User: How does a binder grip a site where greasy strands run beside a loop rich in acidic residues? The target is an archaeal MoaD/ThiS family protein, and the binder is a nanobody.

Target sequence: MLITAHIDRENRTKPLALDRGANVSGLLRALGINPVTVIVARNGEVVMEDDELHDGDSLSIMSVVSGG

Starting nanobody: QVQLVESGGGPVEAGGSLRLSCAASGRTDSINAMAWFRQAPGKEREFLSVLVWEFNLTSIADSVKGRFTMSRDPAKITVYLQMNGLKPEDTAVYYCAAKSQFDLDRLRRADFYDDWGQGTQVTVSS

Backbone model:
């Protein structure tokens, strides 16, 4: 399964090969990204760690500035 | 703290529409996410939708996808829940919630959110 991830903080787009049935958590783990630091979007909709990925998905990984 | 005030609830006939509003005040510059939940009598709070403020991106629970839409007015620090095709099973108290931190794993969890409104009742009659 091929996924394209755009990582905004790095201004990089990465293709990734993941196992079928992989979810957003698996994508973030493969990229070494802590989920509390980012939001992930697909087709203009935020997706959660448990949401399943599909072959050919294009994802935006956007770094979050936490308030505090 | 952030104060949240819901409005727009009330009685509605099945098949009808309502738009709920949630206005935020106080330390609103720290809000990262705002969400809608509902609670029917005798049930736990159910996640409906979340809006990630910085990016104006939403997620809608599958149970209401296609009928409910979440949006915002950034000038007023206000979010909306547009509810179409309402059914008797949508009868509940609808709550607005806010969080200043992200955790992509926890955006759907009621126990993640720190600030809550008092709720607005929606009653759908057949």
């Amino acid at each position: 399964m091929l996924i394209t991830a755009h990582i905004d903080r790095e201004n990089r787009t990465k293709p990734l090969a993941l196992d079928r049935g992989a979810n957003v958590s698996g994508l973030l783990r493969a990229l070494g990204i802590n989920p509390v630091t980012v939001i992930v979007a697909r087709n203009g909709e935020v997706v959660m760690e448990d949401d399943e990925l599909h072959d050919g998905d294009s994802l935006s990984i956007m770094s979050v500035v936490s308030g505090g | 703290q952030v104060q949240l005030v819901e409005s727009g609830g009330g009685p509605v006939e099945a098949g009808g529409s309502l738009r709920l509003s949630c206005a935020a005040s106080g330390r609103t510059d720290s809000i990262n996410a705002m969400a809608w939940f509902r609670q029917a009598p005798g049930k736990e709070r159910e996640f409906l939708s979340v809006l990630v403020w910085e990016f104006n991106l939403t997620s809608i629970a599958d149970s209401v996808k296609g009928r409910f839409t979440m949006s915002r007015d950034p000038a007023k620090i206000t979010v909306y829940l547009q509810m179409n095709g309402l059914k008797p099973e949508d009868t509940a108290v609808y709550y607005c919630a806010a969080k200043s931190q992200f955790d992509l794993d926890r955006l759907r969890r009621a126990d993640f959110y720190d600030d809550w409104g008092q709720g607005t009742q929606v009653t759908v009659s057949s």

Model: It has to cover nonpolar side chains while accommodating charges and exposed backbone. At the start, the binder's CDR2 loop lies against target Ile39, Val46 and Met62, while CDR3 reaches target Met48, Glu49 and Asp51. Numbering is sequential along each chain, not by an antibody scheme. All structures and outcomes here are computed estimates that only experiments could confirm.

User: Are tryptophan in place of the binder's Phe55 and methionine in place of Arg108 likely to harm binding?

Model: Yes, they are likely harmful. In CDR2, Phe55 rests on target Ile39 and Met62; in CDR3, Arg108 touches target Met48 and forms a salt bridge with Asp51. The edited binder has no reliable modelled placement, so added bulk and lost charge are only possible causes. The starting design remains the current lead.

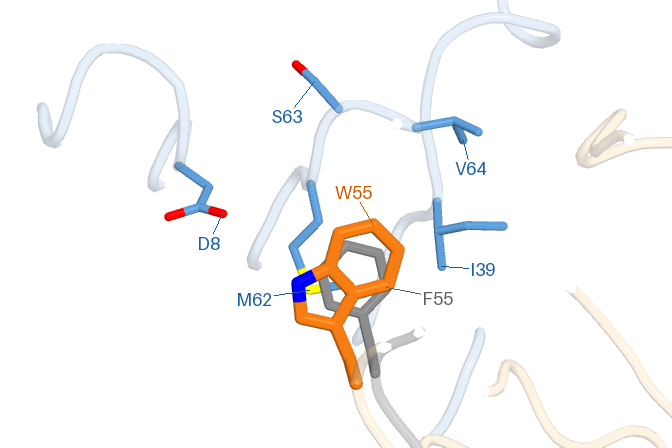
Tryptophan in place of Phe55 near target Ile39 and Met62, with the old side chain gray, the new one orange and target residues blue. Here and below, any dashes link polar atoms that lie close in one sampled model; the text counts only contacts that most of the models share.

User: Will isoleucine in place of Phe102 and methionine in place of Leu107, both in CDR3, let the binder engage more strongly?

Model: Yes, more strongly, by prediction. Ile102 keeps the contact with target Ile39 but gives up Val64, which binder Glu54 now touches. Met107 covers target Met48 as leucine did, and binder Leu104 gains a backbone hydrogen bond with target Glu49. The loop may settle better, though neither edit can be credited alone. Both enter the current lead.

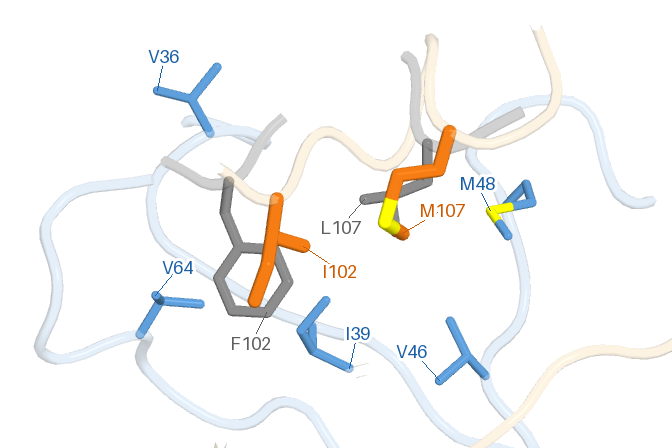
Isoleucine in place of Phe102 and methionine in place of Leu107, with target Ile39, Met48 and Val64.

User: In CDR2, are proline in place of Thr58 and glycine in place of Ser59 harmful or helpful?

Model: Neither; the prediction is roughly neutral. Pro58 preserves the backbone hydrogen bond with target Val46. Glycine loses serine's hydrogen bond and most of its contact with that valine, but binder Val52 now touches it, perhaps compensating. Neither edit is kept.

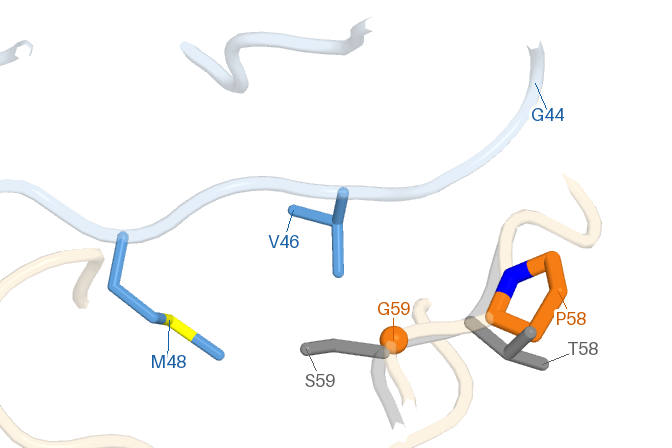
Proline in place of Thr58 and glycine in place of Ser59, beside target Val46.

User: What consequence does serine in place of Asp105 have for binding?

Model: Predicted binding becomes stronger. This CDR3 aspartate sits close to target Glu49, another negative charge. Small, neutral serine rests against the glutamate, probably relieving repulsion. Ser105 joins the current lead.

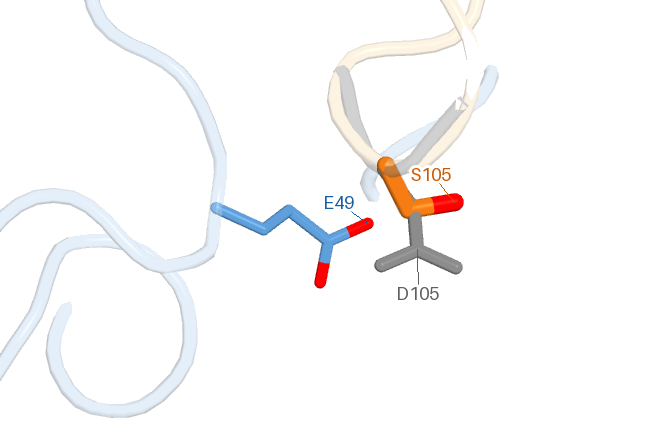
Serine in place of Asp105, next to target Glu49.

User: Are tyrosine in place of Leu104 and leucine in place of Arg108 likely to be harmful?

Model: Yes, likely very harmful. In the current lead, Leu104 nestles among target Val38, Ile39, Val40 and Met48, while Arg108 pairs with target Asp50 and Asp51. No dependable complex emerges for this candidate. Crowding and lost salt bridges are both plausible, and the edits are dropped.

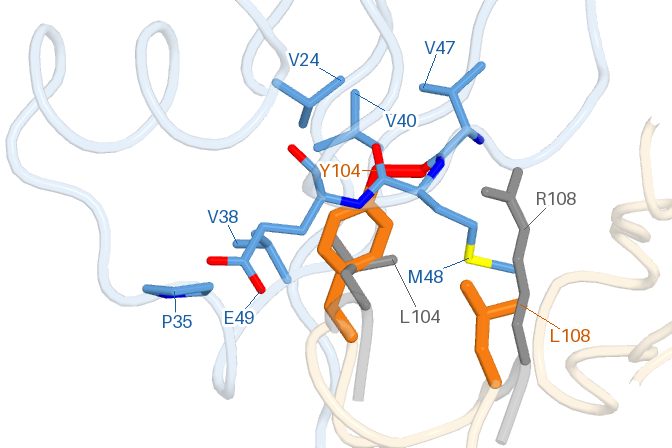
Tyrosine in place of Leu104 and leucine in place of Arg108, with target Val38, Val40 and Met48.

User: Will phenylalanine in place of Ile102 and isoleucine in place of Leu104 give stronger engagement?

Model: No, weaker engagement is expected. The restored phenylalanine spreads beyond target Ile39 to Val36, Thr37, Val38 and Val64. Ile104 keeps the backbone bond with target Glu49 but loses Val38 and Val40, perhaps because it branches closer to the backbone. Either edit could be responsible, and the current lead stands.

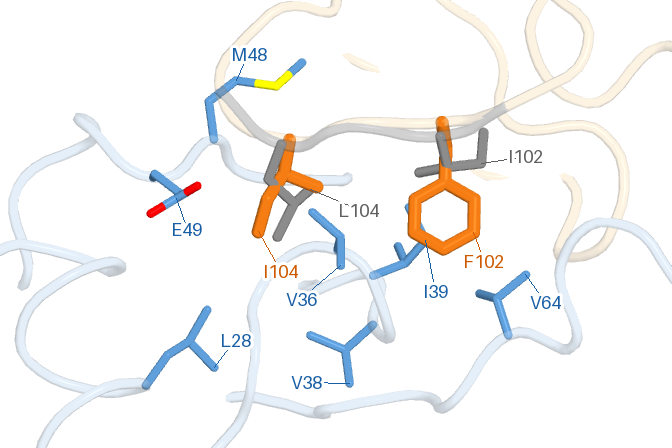
Isoleucine in place of Leu104 and phenylalanine in place of Ile102, with target Val38, Ile39 and Val64.

User: Are threonine in place of Ser59 and serine in place of Arg108 harmful or helpful to the complex?

Model: Very harmful, in the prediction. Thr59 stays on target Val46 and makes hydrogen bonds to its backbone and to Glu45. Ser108, however, makes no lasting contact, giving up target Met48, Asp50 and Asp51. Losing arginine's reach and charge is the likelier cause, though it is not isolated. Both edits are discarded.

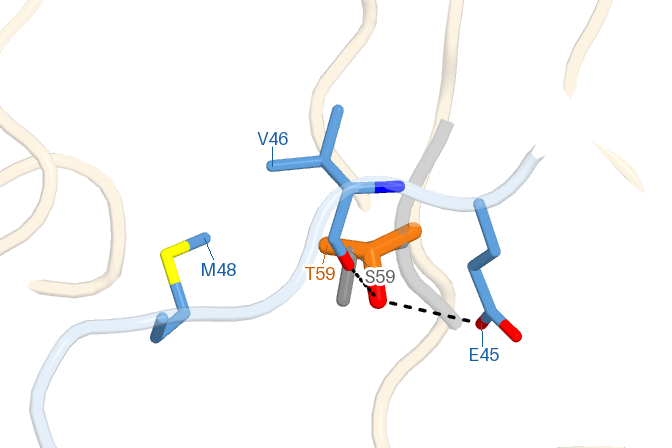
Threonine in place of Ser59, with target Glu45 and Val46.

User: What consequence does histidine in place of Phe55 have?

Model: Predicted binding is essentially unchanged. Histidine covers the same target residues, Ile39, Met62 and Val64, and adds a hydrogen bond to the backbone of target Ser63. That bond may just offset the cost of a more polar ring. Phe55 stays.

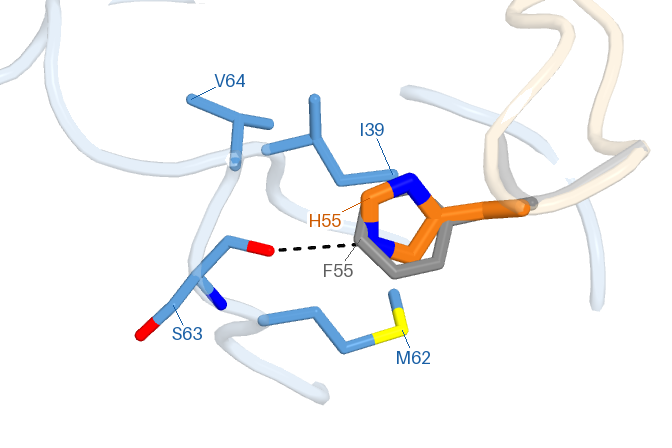
Histidine in place of Phe55, with target Ile39, Met62, Ser63 and Val64.

User: Is glutamine in place of Leu104 likely to hurt binding?

Model: Yes, it is likely harmful. Glutamine retains the backbone bond with target Glu49 and forms hydrogen bonds to the backbone of target Val40 and Val47, but no longer packs against Val38 or Met48. The new bonds apparently cannot repay burying an amide where a hydrocarbon fits. Leu104 stays.

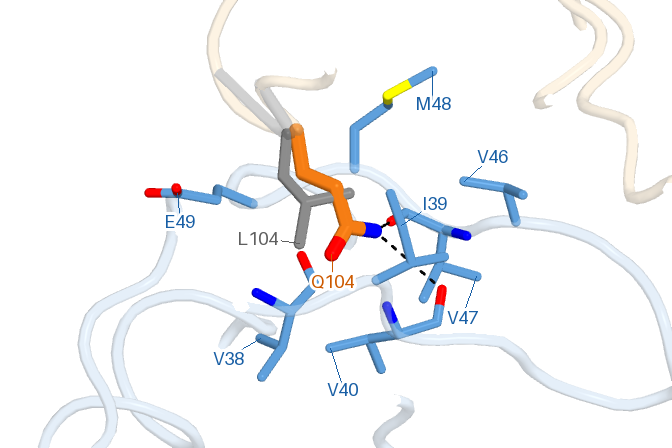
Glutamine in place of Leu104, with target Val38, Val40, Val47 and Met48.

User: Will leucine in place of Phe55 let the binder engage more strongly?

Model: No, about as strongly, by prediction. Leucine also lies against target Ile39, Met62 and Val64, so this patch seems to need covering without needing an aromatic ring. The current lead is unchanged.

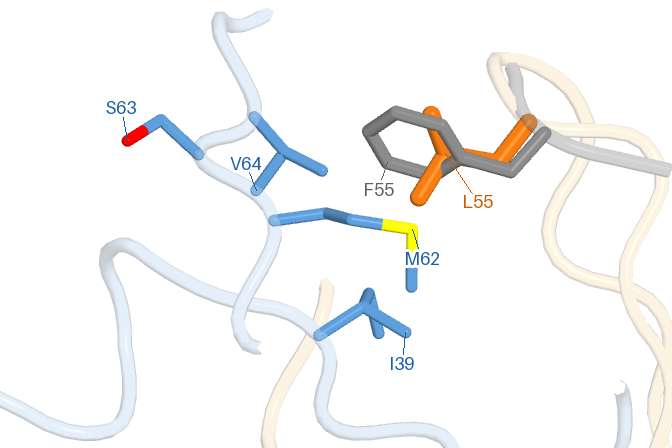
Leucine in place of Phe55, with target Ile39, Met62 and Val64.

User: Is proline in place of Leu104 harmful or helpful?

Model: It is predicted to be very harmful. Proline still touches target Ile39 and Met48, but loses Val38, Val40 and the backbone bond with Glu49. Its short ring and lack of a backbone NH could account for that. The edit is not kept.

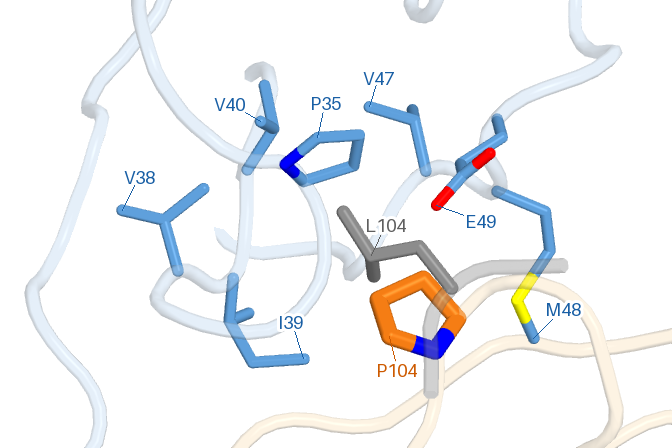
Proline in place of Leu104, with target Val38, Val40 and Glu49.

User: What follows from isoleucine in place of Leu57 together with histidine in place of Leu104?

Model: Predicted binding becomes much weaker. In CDR2, Ile57 trades target Gly44 and Met62 for Val46. His104 makes hydrogen bonds to the backbone of target Pro35 and Glu49 but loses Val38 and Val40, and binder Arg108 lets go of target Asp50. Poorer nonpolar packing at either edited position may contribute. Both leucines stay.

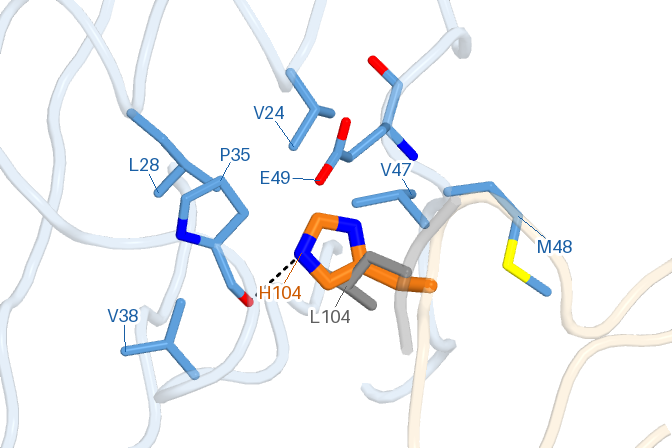
Histidine in place of Leu104, with target Pro35, Val38 and Glu49.

User: Are arginine in place of Leu104 and valine in place of Arg108 likely to be harmful?

Model: Yes, likely very harmful. Arg104 forms a salt bridge with target Glu49 and hydrogen bonds to the backbone of Pro35 and Val38, but leaves Ile39 and Val40. Val108 keeps target Met48 and loses the aspartates. The new charge pair seems unable to cover those losses, so the current lead stands.

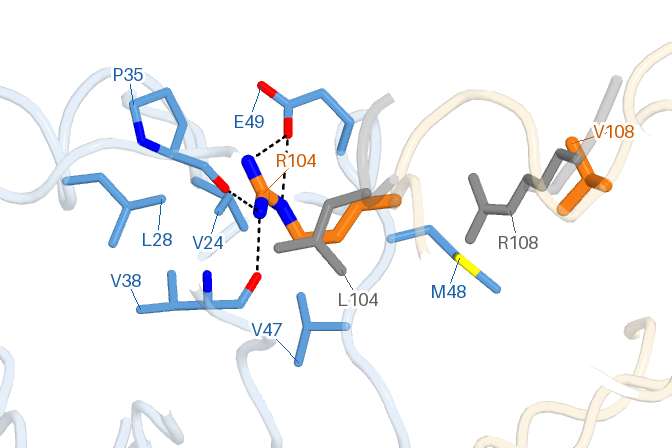
Arginine in place of Leu104 and valine in place of Arg108, with target Pro35, Val38, Met48 and Glu49.

User: Will methionine in place of Leu57 and serine in place of Asp103 strengthen engagement?

Model: Yes, stronger engagement is predicted. Flexible Met57 keeps target Met62 and exchanges Gly44 for Ala41. In CDR3, Ser103 only grazes target Met48, but the edit removes another negative charge near target Glu49. Better packing, less repulsion or both may be responsible. Both edits enter the current lead.

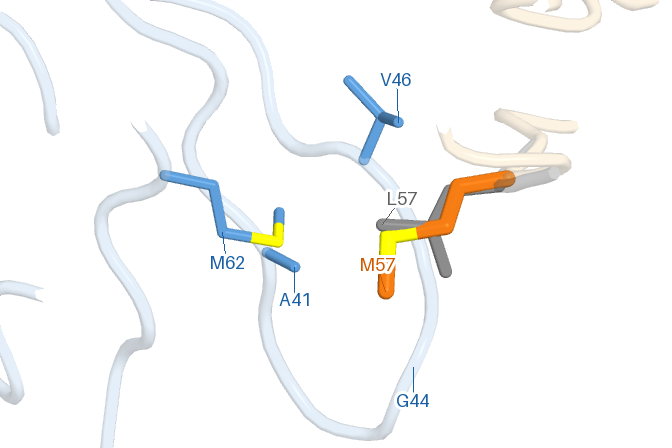
Methionine in place of Leu57, with target Ala41, Gly44 and Met62.

User: Are glycine in place of Gln101 and tyrosine in place of Leu104 harmful or helpful?

Model: Very harmful, by prediction. CDR3 position 101 makes no persistent contact either way, although glycine could loosen the loop. Tyr104 lies on target Ile39 and Val64, losing Val38, Val40 and the backbone bond with Glu49, which suggests the ring cannot fit where leucine does. Neither edit is kept.

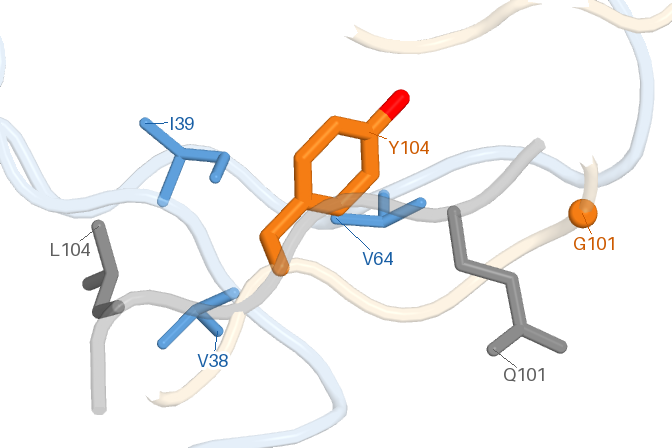
Tyrosine in place of Leu104 and glycine in place of Gln101, with the old binder laid onto the new pose near target Val38, Ile39 and Val64.

User: What consequence do tryptophan in place of Glu54 and tyrosine in place of Ser105 have?

Model: Predicted binding becomes much weaker. In CDR2, Glu54 touches target Val64 and Val65 and makes a hydrogen bond to the latter's backbone; tryptophan finds no stable contact. Tyr105 reaches target Pro35 and Glu49, but binder Leu104 loses its backbone bond with Glu49. Either large ring may disturb the fit, and both are dropped.

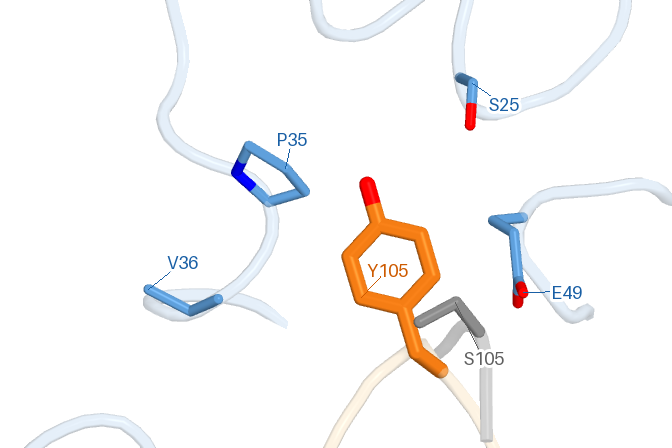
Tyrosine in place of Ser105, with target Pro35 and Glu49.

User: Which design comes out best, and what does this target want?

Model: The best is the current lead, carrying Met57, Ile102, Ser103, Ser105 and Met107. It is predicted to bind far better than the start, with moderate confidence in the modelled interface.

Final nanobody: QVQLVESGGGPVEAGGSLRLSCAASGRTDSINAMAWFRQAPGKEREFLSVLVWEFNMTSIADSVKGRFTMSRDPAKITVYLQMNGLKPEDTAVYYCAAKSQISLSRMRRADFYDDWGQGTQVTVSS

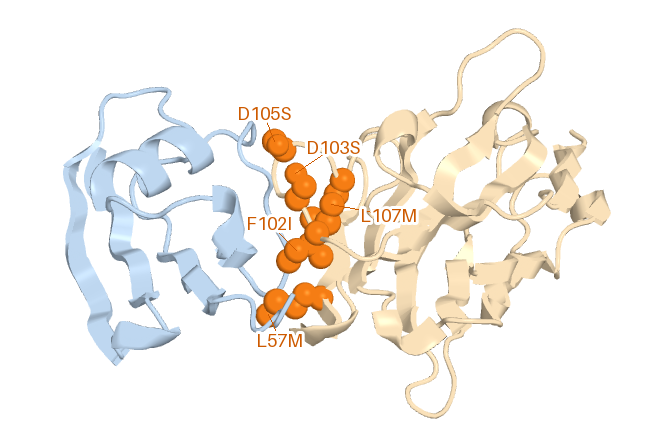
The whole final complex, with the target pale blue, the binder pale orange and side chains that differ from the start as orange spheres.

The predictions favor leucine at binder position 104, packed against target Val38, Ile39 and Val40 and bonded through its backbone to Glu49. Around it, they favor nonpolar side chains: Met57 on target Ala41 and Met62, Ile102 on Ile39 and Val64, and Met107 on Met48. Binder position 55 accepts phenylalanine, histidine or leucine.

The favored polar contacts are binder Arg108 with target Asp51, Lys65 with target Glu45, Glu54 with the backbone of target Val65, and the backbone of binder position 58 with target Val46. Small, neutral residues suit binder positions 103 and 105, with the clearest evidence at 105.

The predictions argue against negative charge near target Glu49 and against polar residues, bulky rings or proline at binder position 104, even when new hydrogen bonds appear. They also discourage replacing Arg108, although it is only ever changed alongside another edit.